Designing a nanobody against a PqqD family chaperone

A tryptophan sits on a loop of our target, with a strand and a histidine-bearing helix completing the site. The protein is an HPr-rel-A system PqqD family peptide chaperone from Sedimenticola.

Here is the target: MNLNGASLKVSHSAWSLATSGEYHWAQWNDSDEIVLYFTGSGDTFLISYFGYLLLDALKGSPKTAEDLDKLLSASDSIPHDLLPIPKEMIDSHLFHFQKLGLIEL

And here is our starting nanobody: QVQLVESGGGLVQAGGSLRLSCTASGRTFGIQISAWFRQAPGKERDRVSAIRRSGSRTWYHDSVKGRFTISRDNAKNTVYLQMNSLKPEDTAVYYCAAFVDEDGNYYVLKLYWGQGTQVTVSS

All structures and binding effects here are computed, not measured, and may be mistaken. Numbering runs sequentially along each chain rather than following an antibody scheme.

That tryptophan is the target's W28, surrounded at the start by the binder's F37, R47, A50 and F99. The binder's CDR3 loop runs along the target's strand, making backbone hydrogen bonds to T44, L46 and neighbouring S48. Each round mutates the parent sequence, our best design so far.

1. We begin in CDR3 with Y107S, which is inferior by the score. Tyrosine lies against S92, H93 and H96 on the target's helix. Serine keeps the backbone bond to target S48 but touches only H93, suggesting that the ring's coverage matters.

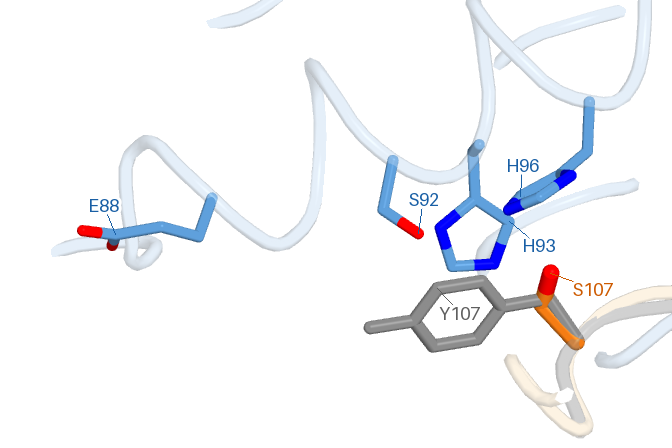
Y107S, with the old side chain gray, the new one orange, and target residues E88, S92, H93 and H96 blue. Only one of the repeated predictions is pictured each time, with dashes for its possible hydrogen bonds; the description keeps to bonds found in a majority of the models.

2. R57S, in CDR2, is predicted to be tolerated, with no gain, so the parent stays. Neither side chain holds a lasting target contact. The backbone bond from binder Y107 to target S48 disappears, at no evident cost.

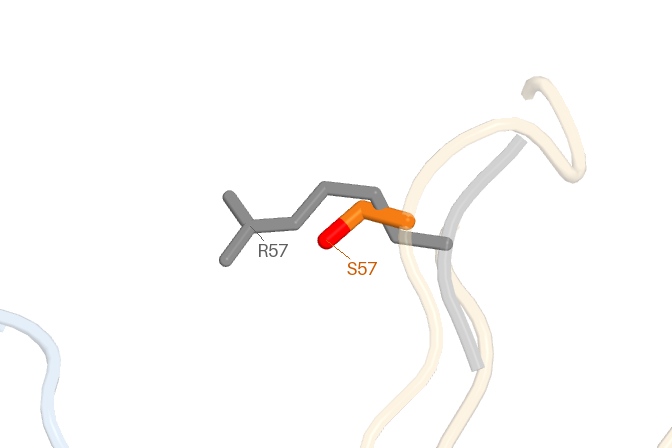
R57S, with no target residue near enough to draw.

3. G55T, also in CDR2, is superior by the score and enters the parent sequence. Neither glycine nor threonine steadily touches the target, so the contacts don't explain the gain.

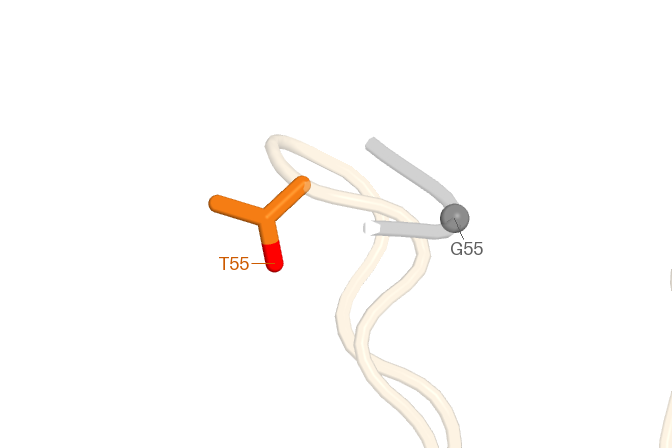
G55T, with the old binder laid onto the new pose and no target residue close enough to show.

4. Back in CDR3, L109V is predicted to be severely damaging. Both residues rest against target L46 and bond to its backbone, and binder V108 gains a contact with target F97. Nothing there explains the drop, though valine's shorter shape, branched next to the backbone, may fit poorly.

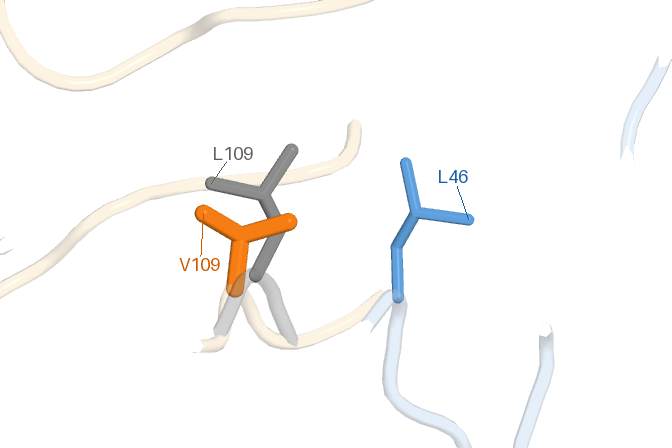
L109V beside target L46.

5. K110H is far inferior by the score. This CDR3 lysine lies against the target's strand at D43 and F45, forming a salt bridge with D43. Histidine still touches F45 but offers D43 only a hydrogen bond. Being shorter and mostly neutral, it probably makes a poorer partner for the carboxylate.

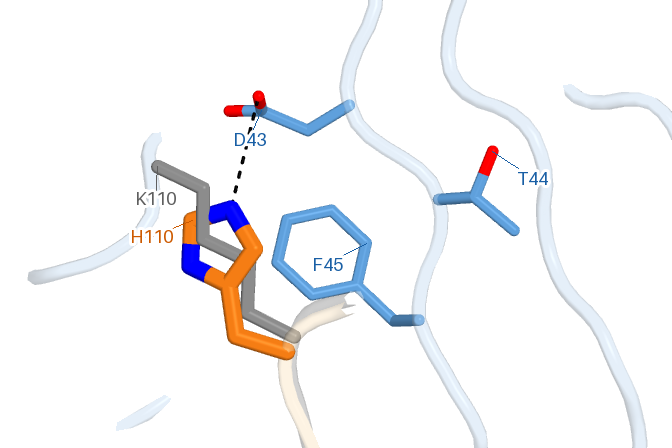
K110H with target D43, T44 and F45.

6. D103S, in CDR3, leaves the score about level and isn't kept. Aspartate makes a hydrogen bond to target H96 and a salt bridge to target K99. Serine retains only the former, so this salt bridge seems to contribute little.

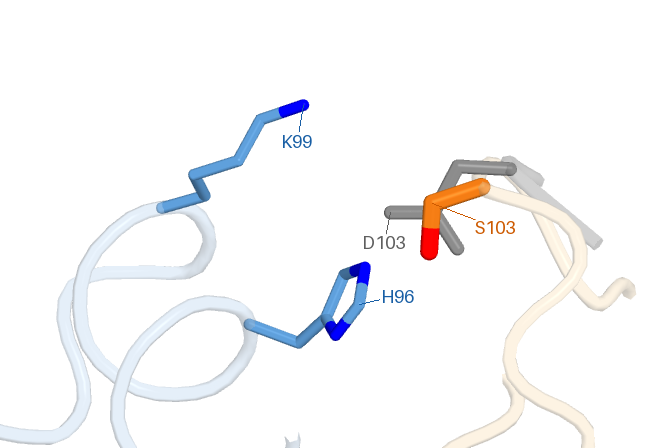
D103S with target H96 and K99.

7. R52W, V108Y and K110D together are predicted to be highly damaging. In the parent, binder R52 and K110 pair with target E33 and D43, while binder V108 nestles among target F45, I47 and L100. The mutant cannot be placed reliably on the target. Lost charge pairing or crowding could be responsible, but we can't single out one mutation.

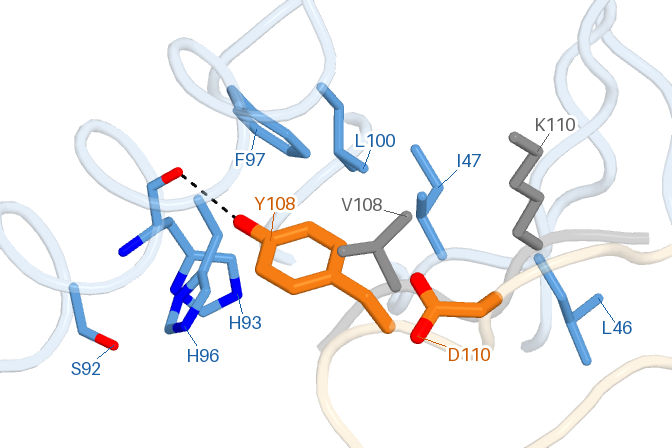
V108Y and K110D, with target residues including L46, I47, H96, F97 and L100.

8. With L109I, the design is inferior by the score. Isoleucine preserves leucine's packing and backbone bond with target L46. Elsewhere some packing is gained, while binder D103 loses its hydrogen bond to target H96. Like valine, isoleucine branches at the beta carbon, a shape this position may dislike.

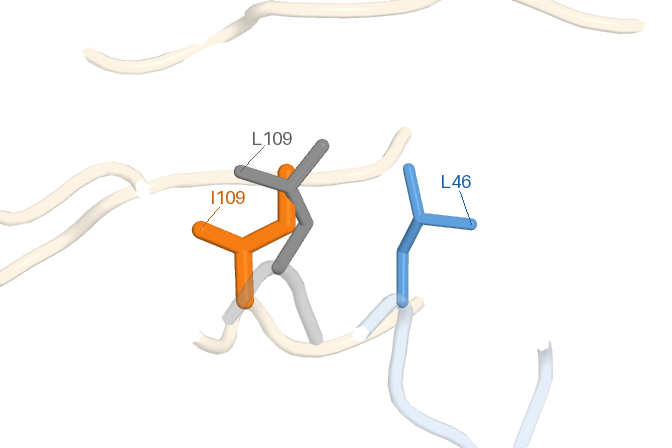
L109I beside target L46.

9. The combination of R57K, Y107Q and L111F is far inferior by the score. Binder position 57 loses a glancing contact with target D30, and position 111 keeps its packing and backbone bond with target T44. Glutamine at 107, like serine earlier, gives up target S92 and H96, and binder D103 loses its bond to H96 too. Reduced helix contact is a plausible cause, though the mutations aren't separated.

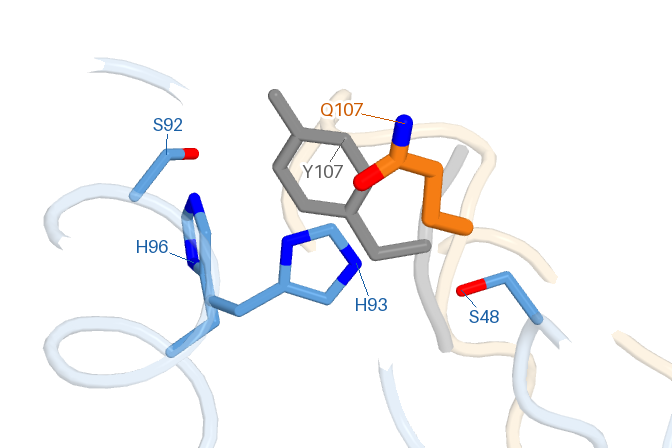
Y107Q with target S48, S92, H93 and H96.

10. L109R is predicted to be tolerated, without displacing the parent. Arginine keeps leucine's contacts with target L46, adds another hydrogen bond to that backbone, and forms a salt bridge with target E33, all for no net gain. Like leucine, it is unbranched at the beta carbon, which supports our reading about shape.

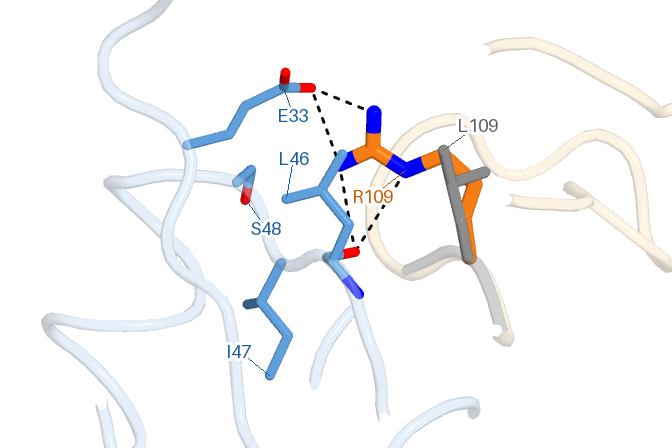
L109R with target E33, L46, I47 and S48.

11. Y107F is predicted to be advantageous and joins G55T in the parent sequence. Phenylalanine keeps the backbone bond to target S48 and the contacts with S92, H93 and H96, and now reaches target F97. Without the hydroxyl, the ring presumably settles better against this hydrophobic part of the helix.

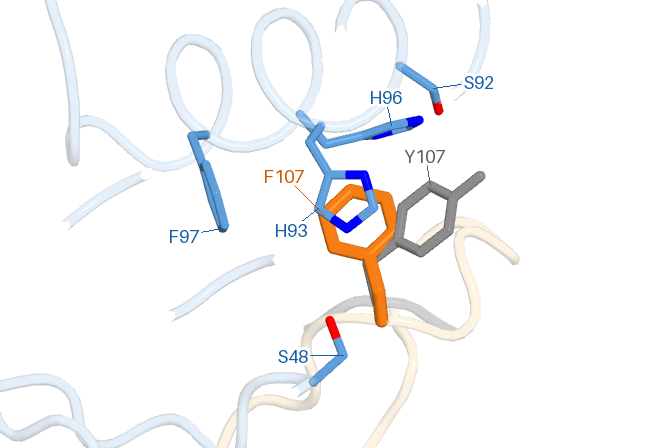
Y107F with target S48, S92, H93, H96 and F97.

12. D103F comes out about even by the score, so aspartate stays. The hydrogen bond to target H96 and salt bridge to K99 give way to packing against both residues and target L100. One kind of contact apparently compensates for the other.

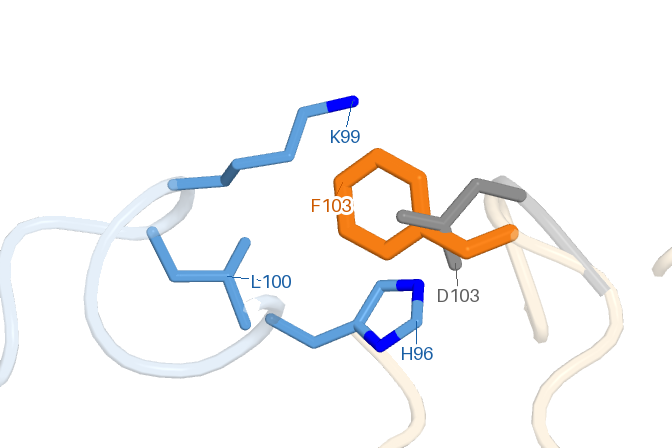
D103F with target H96, K99 and L100.

13. In CDR2, R52G is predicted to be severely damaging. Arginine's salt bridge to target E33 vanishes, glycine makes no lasting contact, and binder W59 loses touch with target D30. The charge pair probably anchors this loop, though glycine's flexibility could also hurt.

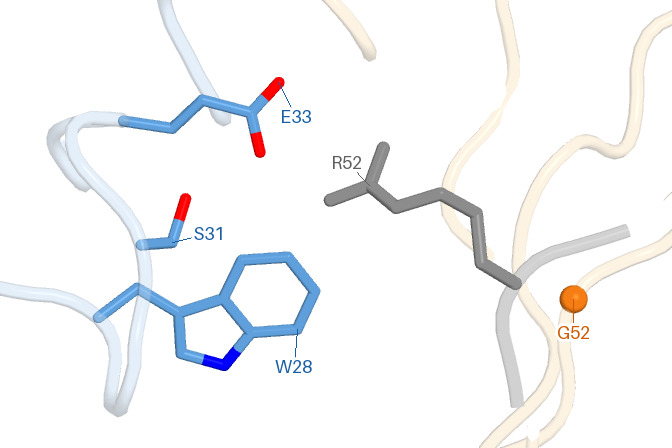
R52G with target W28, S31 and E33.

14. R53H, D103F and N105V together are superior by the score, and all three are carried forward. Position 53, in CDR2, has no stable target contact before or after. Binder F103 again trades polar bonds for packing against target H96, K99 and L100, and V105 touches H96 as asparagine did. Elsewhere, binder A50 gains contact with target W28, while binder W59 and V108 lose target D30 and I47 respectively. D103F alone was neutral, so the gain seems to need at least one of its companions.

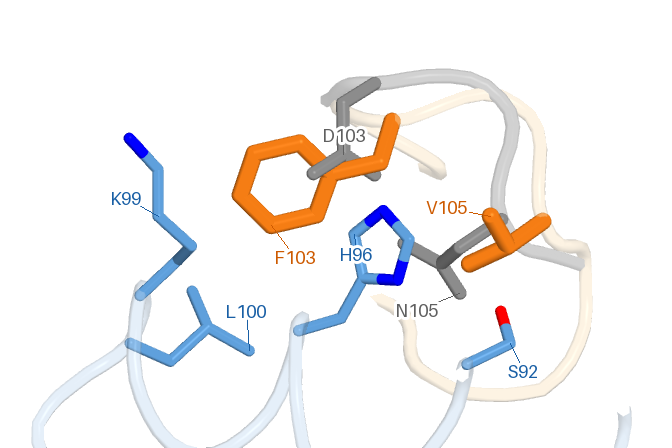
D103F and N105V with target S92, H96, K99 and L100.

15. V108S is predicted to be damaging. Valine sits among the target's hydrophobic F45, F97 and L100, whereas serine touches and hydrogen-bonds to target H96. The binder's F103 and F107 also lose some helix contacts. The polar bond apparently can't repay the lost packing.

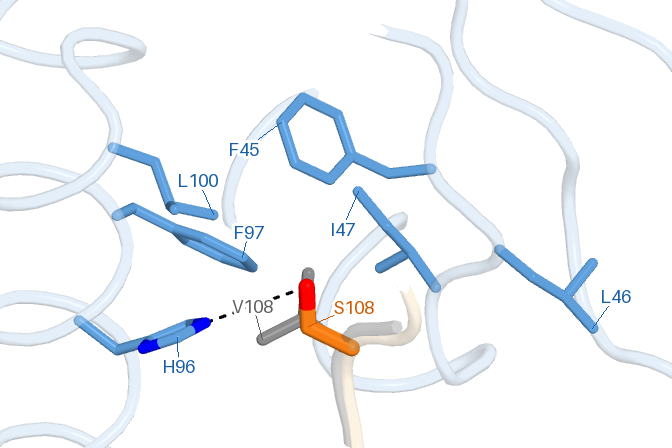
V108S with target F45, L46, I47, H96, F97 and L100.

16. F107S is inferior by the score. The backbone bond to target S48 survives, but of the ring's contacts with target S92, H93, H96 and F97, only H93 remains. Binder V108 loses F97 as well. Again, a small polar residue seems unable to cover the helix.

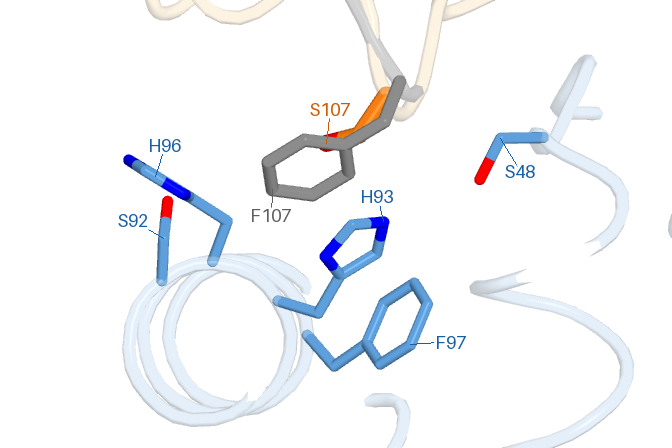
F107S with target S48, S92, H93, H96 and F97.

Our best design is therefore the one from round 14. It carries R53H, G55T, D103F, N105V and Y107F, is far superior to the start by the score, and has a confidently predicted interface.

Here is its sequence: QVQLVESGGGLVQAGGSLRLSCTASGRTFGIQISAWFRQAPGKERDRVSAIRHSTSRTWYHDSVKGRFTISRDNAKNTVYLQMNSLKPEDTAVYYCAAFVDEFGVYFVLKLYWGQGTQVTVSS

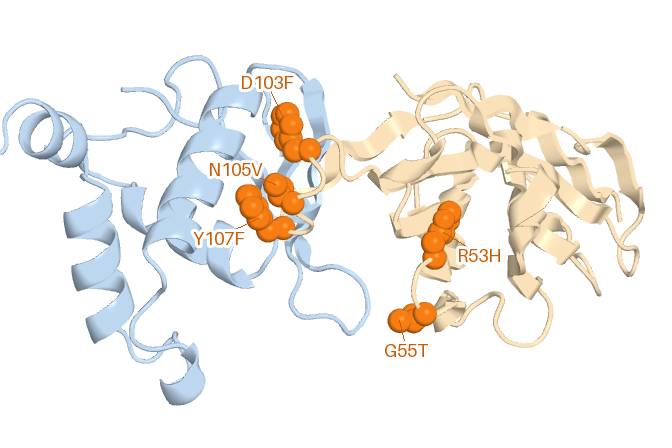
The final complex, with the target pale blue, the binder pale orange, and side chains that differ from the start as orange spheres.

So what does this target want? The predictions favor a CDR3 that pairs its backbone with the target's at binder positions 107, 109 and 111, while binder I33, R47, A50 and F99 enclose target W28. They favor phenylalanine at binder 107 against the helix and valine at 108 in the hydrophobic patch. Positive charges appear to matter too, with binder R52 facing target E33 and binder K110 facing target D43.

On the binder, position 109 accepts leucine or arginine, and 103 accepts polar or aromatic residues. Threonine at 55 is favored for reasons the contacts don't reveal, and H53, F103 and V105 are favored as a set. The predictions advise against serine at 107 or 108, beta-branched residues at 109, and giving up the salt bridge at either 52 or 110.